# A nanobody against Dictyostelium NADH dehydrogenase subunit 8

The surface covered by this nanobody was mostly helical, with small nonpolar side chains set among charged ones and a hydrophobic tail at the C-terminus. It belonged to NADH dehydrogenase [ubiquinone] 1 alpha subcomplex subunit 8 from Dictyostelium. Nothing was measured in a laboratory: structures and outcomes alike came from computational prediction.

Target sequence: MESFTRAELVAQRDGVWAVCGEVFEAYEKCRMEKGSDPELCLRESTAVVGCSQKVMREIVKNCQKELNESVKCIEENNMRTIPCEEENKAFNECFDKLVAPKFL

Starting nanobody: QVQLVESGGGLVQAGGSLRLSCAASGLFALVNNVGWFRQAPGKEREFVAAILGSGRLVYADSVKGRFTISRDNSKNTQYLQMNSLKPEDTAVYYCAAGISGSGDGGLRLAYWGQGTQVTVSS

Computed backbone of the complex, before any changes:
Amino acid sequence: MESFTRAELVAQRDGVWAVCGEVFEAYEKCRMEKGSDPELCLRESTAVVGCSQKVMREIVKNCQKELNESVKCIEENNMRTIPCEEENKAFNECFDKLVAPKFL
Amino acid sequence: QVQLVESGGGLVQAGGSLRLSCAASGLFALVNNVGWFRQAPGKEREFVAAILGSGRLVYADSVKGRFTISRDNSKNTQYLQMNSLKPEDTAVYYCAAGISGSGDGGLRLAYWGQGTQVTVSS
């Protein structure tokens, strides 16, 4: 299991959501209907983890430099992303070019 | 199972426009990401454009400003509007869809159509 800091998860969140959003929504729907017992929605939570890990692996493989700069800015700004728009833009450009097409 | 059917290709003069359509049947509602690739003879498949599940639009640098991708979920159809066409855009265009797999979070149960030919003459 890959281990990411909070800032690393924040920096990647929009890209992961863009690719995996339907899986996240299916998991949330299951939790709303069946409750928070981890055994009741295990299939859905496994899908969330797997999708997220695959996207994050491609991010690290193809966009590590841009990710690191976005993370550094977010850490320096108390986990806020608004002060980091240029770093986030550079990351998103790398994501769109090198990561997003791999999930078609 | 999902089937994708492209249409709208053809012959057009440089500077012209075409609109490609990709209709999906079957369980297309489970598809989160849709897009287009193209392949010219003797070349590798090239990414063209995508709509990600969030609605985020992604374009290859070679088509930015000239092509527009859109989708109509009520018709299970995506579109590629191609303007200012160049001879370099000549290729077979394939619509593509990414399906999230259950169990391992497996993306890339990829579905492609049979392709539609676009030929841009000088």

Numbering runs sequentially along each chain, without an antibody scheme. At the start, the binder's CDR1 met target V19 and E22, CDR2 reached from A18 to D96 and A100, and CDR3 touched C51 and F103. Framework residues F37 and F47 covered target L104. In each round, a script made swaps in the best design so far, called the parent sequence.

## 1. V58I and L107F

The swaps were V to I at position 58 in CDR2 and L to F at position 107 in CDR3. Predicted affinity diminished versus the parent sequence.

Binder I58 lay against target D96 as valine had, while F107 added V19 and C51 to leucine's contact with target F103. However, binder N32 and G53 lost their hydrogen bonds to the backbone of target V19 and A18. The extra bulk may have displaced the binder from that helix.

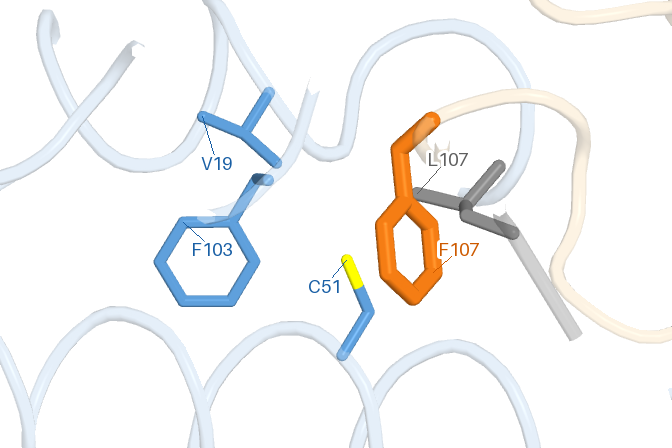
L107F near target V19, C51 and F103, with the old binder laid onto the new pose (old side chain gray, new orange, target residues blue). Only one of the repeated predictions is pictured each time, with dashes for its possible hydrogen bonds; the text follows the consensus of the predictions, so the two can differ.

## 2. G98L and L107W

CDR3 received G to L at position 98 and L to W at position 107. This variant should bind far less tightly than the parent sequence.

Binder G98 had grazed target F103 and L104, and L107 had rested on F103. The variant could not be placed reliably, so crowding at the target's tail was only a possible explanation.

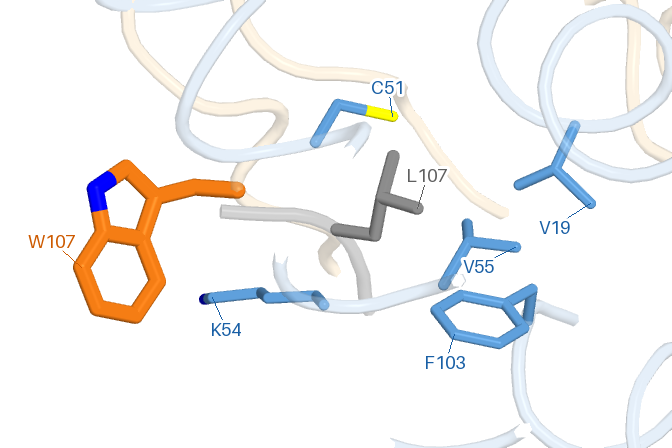
L107W near target V19, C51 and F103, with the variant laid onto the earlier pose.

## 3. V58T and G106S

With V to T at position 58 and G to S at position 106, the binder formed a predicted interaction far weaker than that of the parent sequence.

Threonine kept the shape of the valine beside target D96 but added polarity. Binder G106 had no steady partner, although glycine can permit turns that serine resists. No dependable binding geometry emerged to distinguish these effects.

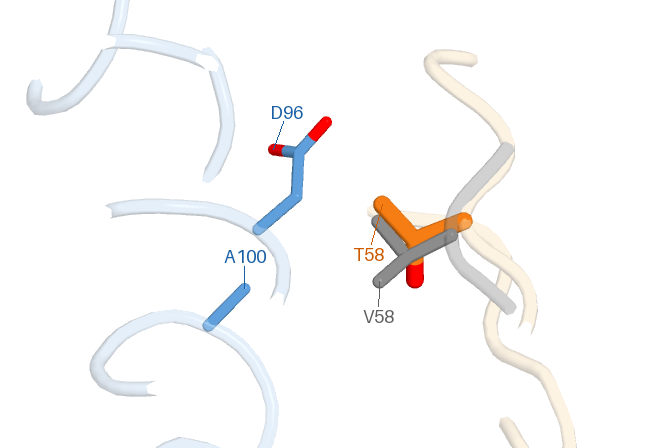
V58T beside target D96 and A100.

## 4. G53Y and S102G

This round combined G to Y at position 53 in CDR2 with S to G at position 102 in CDR3. Predicted affinity improved over the parent sequence, and both swaps were carried forward.

Binder Y53 kept glycine's backbone hydrogen bond to target A18, packed against G21, E22 and E25, and hydrogen-bonded to E25. A glycine in a helix leaves room for a ring to lie flat, and a neighbouring glutamate can accept the tyrosine hydroxyl. Binder G102 only brushed target A47, where serine had made no lasting contact.

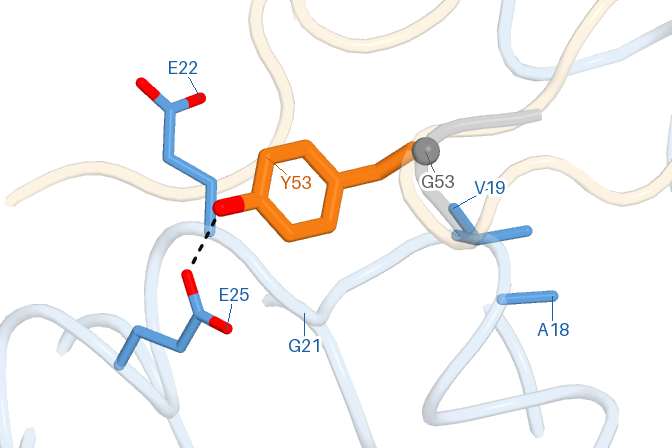
G53Y with target A18, G21, E22 and E25.

## 5. V58M and S100K

The swaps were V to M at position 58 and S to K at position 100 in CDR3. The variant was expected to bind far less tightly than the parent sequence.

Binder S100 had lightly touched target V19, C20, V23 and C51, a nonpolar patch that might accommodate a long, charged lysine poorly. Methionine also lengthened the side chain facing target D96. The complex was too uncertain to implicate either swap.

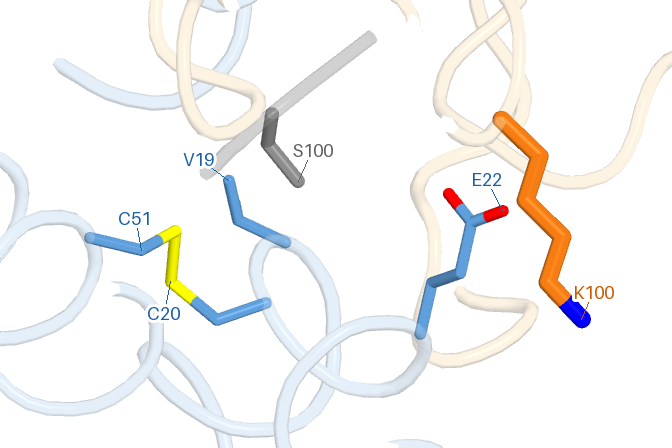
S100K near target V19, C20, E22 and C51, with the variant laid onto the earlier pose.

## 6. N33I

Carrying N to I at position 33 in CDR1, the binder made a weaker modelled interaction than the parent sequence did.

Binder N33 had hydrogen-bonded to the backbone of target F103. Isoleucine instead packed against target V19 and E22 and bonded to E22 through its own backbone. CDR2 gained some contacts but lost others, including the backbone bond between binder S54 and target A18. Nonpolar packing apparently did not replace an amide able to satisfy the target's backbone.

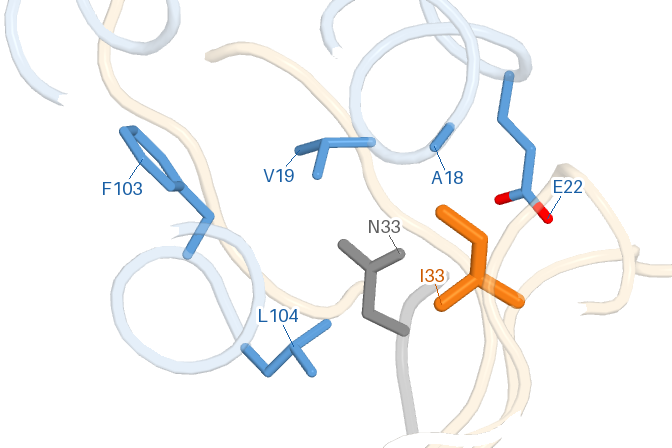
N33I among target V19, E22, F103 and L104.

## 7. Y53G

The single swap was Y to G at position 53. Computed affinity fell relative to the parent sequence.

The backbone bond to target A18 survived, but the contacts with G21, E22 and E25 disappeared, as did the salt bridge from binder D61 to target K97. Because G102 remained, this reversal isolated the tyrosine and supported its contribution in round 4.

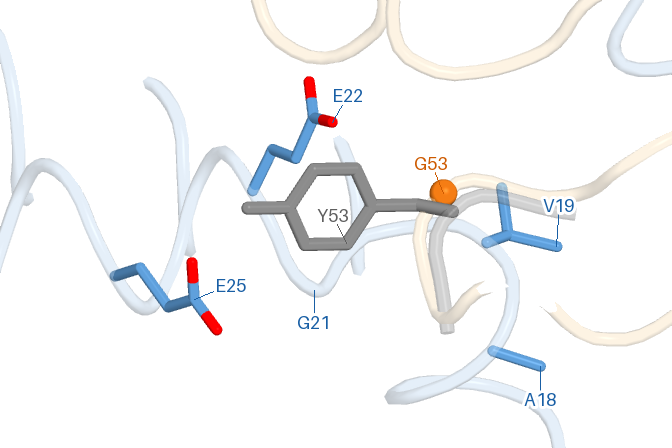
Y53G with target A18, G21, E22 and E25.

## 8. N33L and R108N

This variant had N to L at position 33 and R to N at position 108 in CDR3. It should bind far less tightly than the parent sequence.

Binder R108 had packed on target F103 and L104 and hydrogen-bonded to the backbone of K102, F103 and L104, while binder N33 also held F103. Leucine has no side-chain donor, and asparagine lacks arginine's reach. The grip on the tail may have been lost, though no trustworthy structure confirmed this.

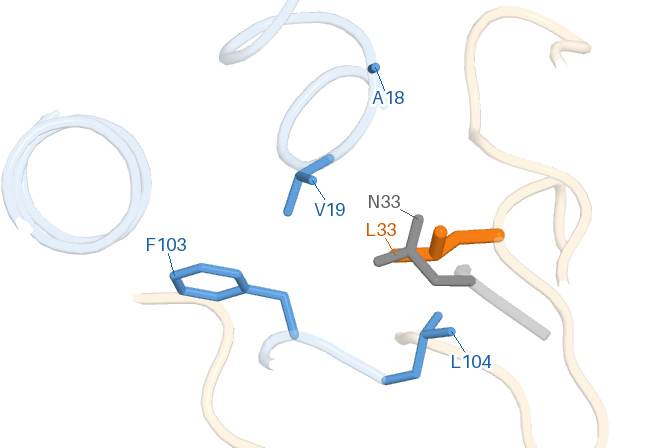
N33L near target A18, V19, F103 and L104.

## 9. L52Y and G102F

With L to Y at position 52 in CDR2 and G to F at position 102, the predicted interaction was stronger than that of the parent sequence. Both swaps were kept.

Binder Y52 retained leucine's contacts with target A18 and A100, added V19 and L104, and hydrogen-bonded to the A100 backbone. Binder F102 turned a glancing touch on target A47 into packing against A26, R43, E44 and A47. Alanines and the aliphatic stems of charged residues can provide a bed for such a ring. Binder R56 also gained a hydrogen bond to target N92. Both rings plausibly helped, but their shares were not separated.

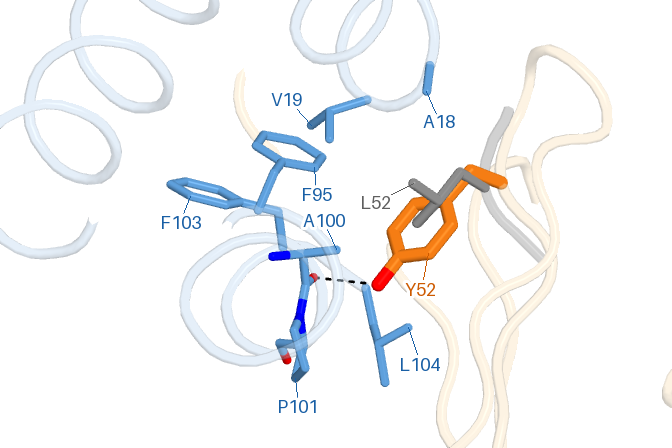
L52Y among target A18, V19, A100 and L104.

## 10. N33V and Y52M

The swaps were N to V at position 33 and Y to M at position 52. Predicted affinity dropped sharply from the parent sequence.

In the parent, binder N33 now bonded to the backbone of target V19, and Y52 to that of A100. Neither new side chain could supply those bonds, which may explain why no convincing complex was found.

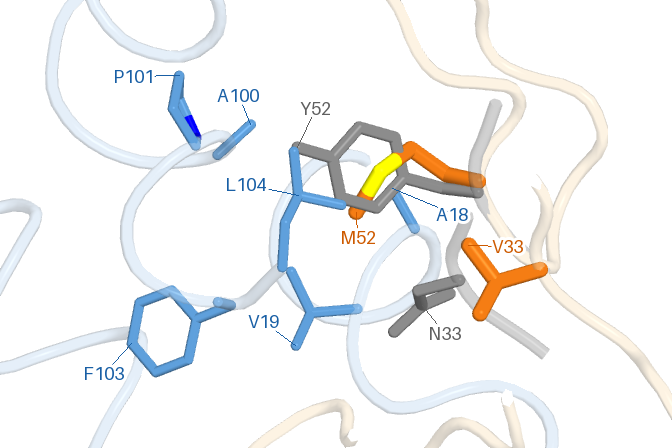
Y52M and N33V near target A18, V19, A100 and L104.

## 11. V58K and R108Y

This round paired V to K at position 58 with R to Y at position 108. The variant was expected to bind much less tightly than the parent sequence.

Lysine might have paired with target D96, and tyrosine might have taken over arginine's packing on target L104. Neither idea could be checked, because the binder's placement was unresolved.

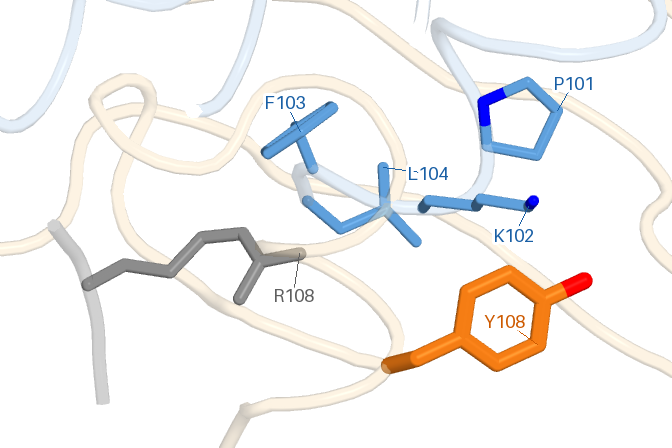
R108Y near target K102, F103 and L104, with the variant laid onto the earlier pose.

## 12. N33D and R56G

Carrying N to D at position 33 and R to G at position 56 in CDR2, the binder formed a far weaker predicted interaction than the parent sequence.

Binder R56 had packed on target A18 and F95, hydrogen-bonded to N92 and formed a salt bridge with D96. Glycine could do none of this, and aspartate lacked the donor group of binder N33. Either loss might have mattered, but the modelled complex was unreliable.

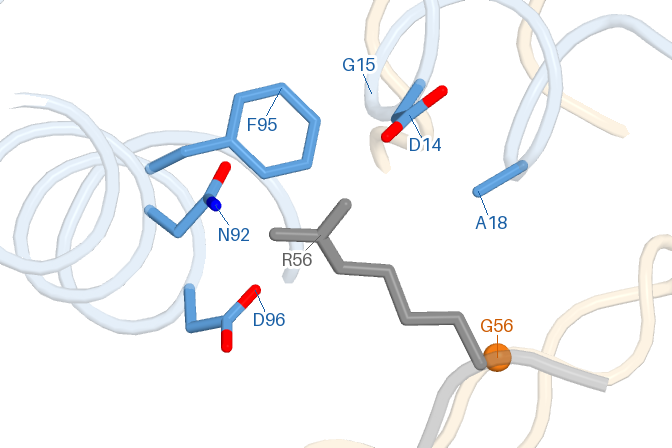
R56G near target A18, N92, F95 and D96, with the variant laid onto the earlier pose.

## 13. R56Q and G98S

The swaps were R to Q at position 56 and G to S at position 98. Computed affinity was greatly diminished versus the parent sequence.

Glutamine could offer hydrogen bonds but no positive charge for target D96. Binder G98 had formed a backbone bond with target L104, an approach that even serine might obstruct. Both explanations remained conjecture without a well-defined complex.

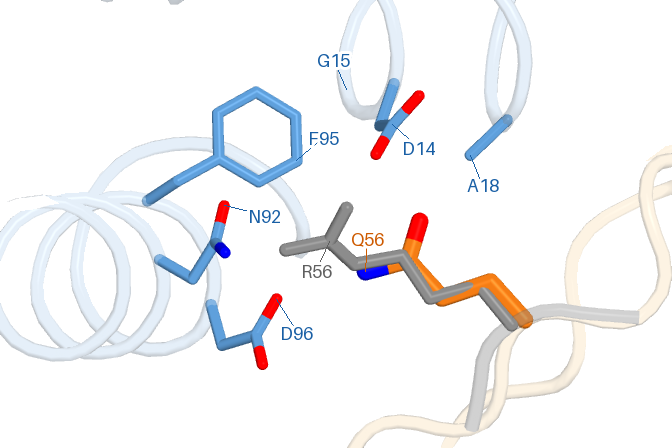
R56Q near target A18, N92, F95 and D96, with the variant laid onto the earlier pose.

## 14. G101D

The variant with G to D at position 101 in CDR3 should bind more tightly than the parent sequence, and it became the new parent.

Neither residue touched the target consistently, and the only added contact was between binder S54 and target W17. Aspartate may have restrained the loop, but the contacts did not explain the gain.

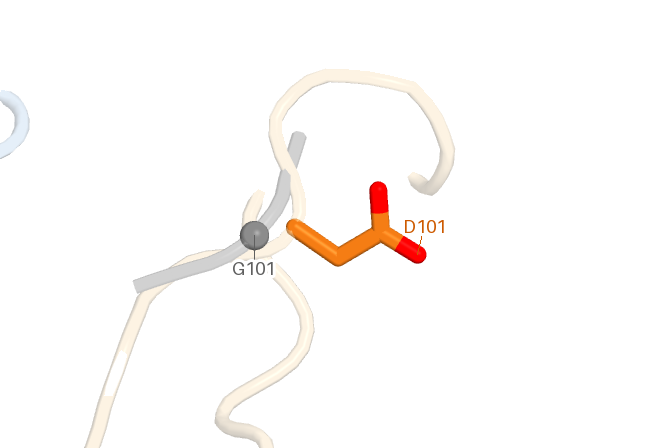
G101D, with no target residue close enough to be drawn.

## 15. A50Y and G106Y

With A to Y at position 50 in CDR2 and G to Y at position 106, the modelled interaction was far weaker than that of the parent sequence.

Binder A50 had packed on target L104, and tyrosine added A100 and a bond to the F103 backbone. Binder Y106 lay against target V23, A47 and C51, where glycine had only skimmed the last two. Meanwhile, binder Y52 shifted toward target F95 and D96, losing L104 and its bond to A100. The new rings appeared to gain contacts at the expense of an established fit.

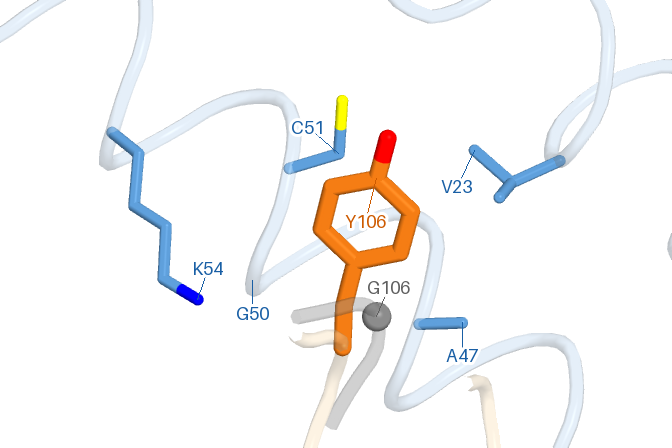
G106Y beside target V23, A47 and C51.

## 16. Y52L and R56Y

The swaps were Y to L at position 52 and R to Y at position 56. Predicted affinity fell far below that of the parent sequence.

Binder L52 touched only target A18, giving up V19, A100 and L104. Binder Y56 packed on target A18 and D96 and hydrogen-bonded to D96, but lacked the salt bridge and the contacts with N92 and F95. Both swaps thinned the CDR2 interface, so neither could be singled out.

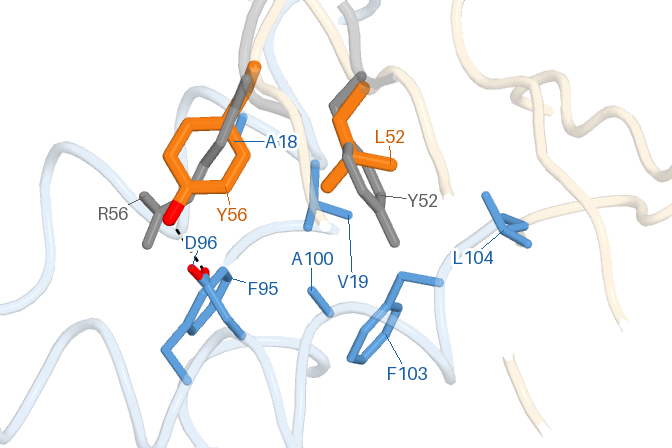
Y52L and R56Y among target A18, F95, D96, A100 and L104.

## 17. Y53S

The variant with Y to S at position 53 was expected to bind less tightly than the parent sequence.

Serine hydrogen-bonded to the backbone of target A18 and G21, but lost the ring's packing and the bond to E25. Together with round 7, this suggested that the site rewarded tyrosine's surface and reach, which a short hydroxyl side chain could not supply.

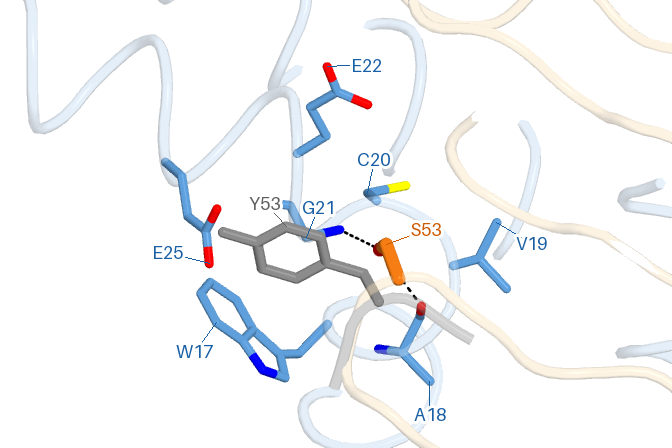
Y53S with target A18, G21, E22 and E25.

## 18. L107K and R108K

Carrying L to K at position 107 and R to K at position 108, the binder formed a predicted interaction far weaker than that of the parent sequence.

In the parent, binder L107 had only grazed target K54, and R108 had no steady partner. Repulsion from K54 or a change in loop shape was conceivable, but the variant found no settled position, and those sparse contacts did not explain so large a loss.

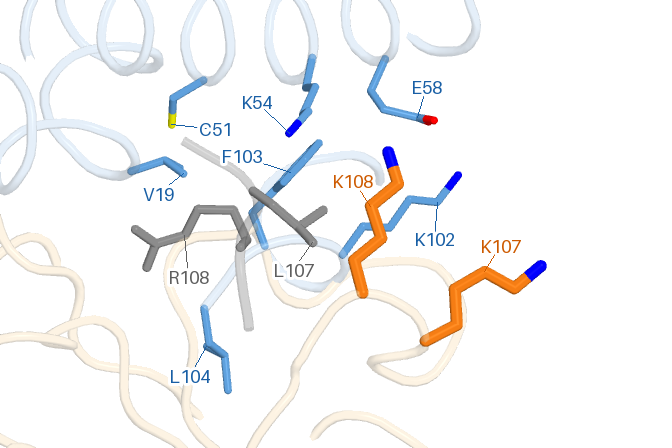
L107K and R108K near target K54, K102, F103 and L104, with the variant laid onto the earlier pose.

## What the predictions favored

The best design came from round 14. It differed from the start by L to Y at position 52, G to Y at position 53, G to D at position 101 and S to F at position 102. Its interface was modelled with confidence, and its predicted binding was far stronger than the starting nanobody's.

Final nanobody: QVQLVESGGGLVQAGGSLRLSCAASGLFALVNNVGWFRQAPGKEREFVAAIYYSGRLVYADSVKGRFTISRDNSKNTQYLQMNSLKPEDTAVYYCAAGISDFGDGGLRLAYWGQGTQVTVSS

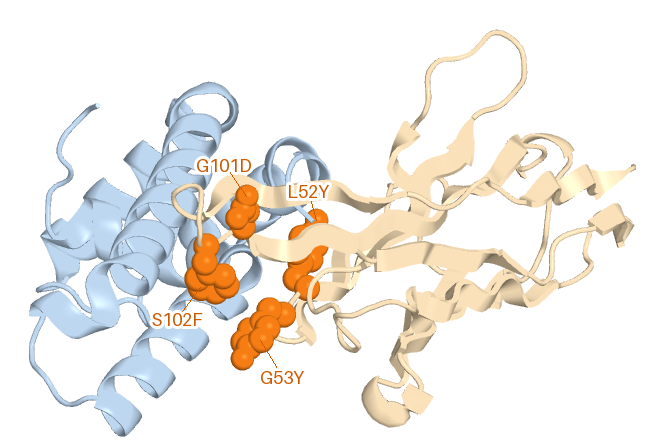
The final complex, with the target pale blue, the binder pale orange and side chains that differ from the start as orange spheres.

The predictions favored an interface centred on CDR2. Binder position 53 called for tyrosine over target G21, E22 and E25, and position 33 for an amide able to bond to the target's backbone. Single swaps supported both preferences, as well as aspartate at 101, whose role remained unexplained.

Paired swaps pointed less directly to tyrosine at binder position 52, spanning target A18 to L104, and phenylalanine at 102, against target A26, R43, E44 and A47. They also favored keeping arginine at 56 for target N92 and D96, and valine at 58.

Changes to avoid included shrinking either CDR2 tyrosine and making binder position 33 nonpolar. Every variant that enlarged binder positions 50, 98, 100 or 106, or replaced L107 or R108, also fared worse, although always with a second swap present. Overall, the predictions favored rings that covered open helical surface while preserving the binder's existing hold on the target.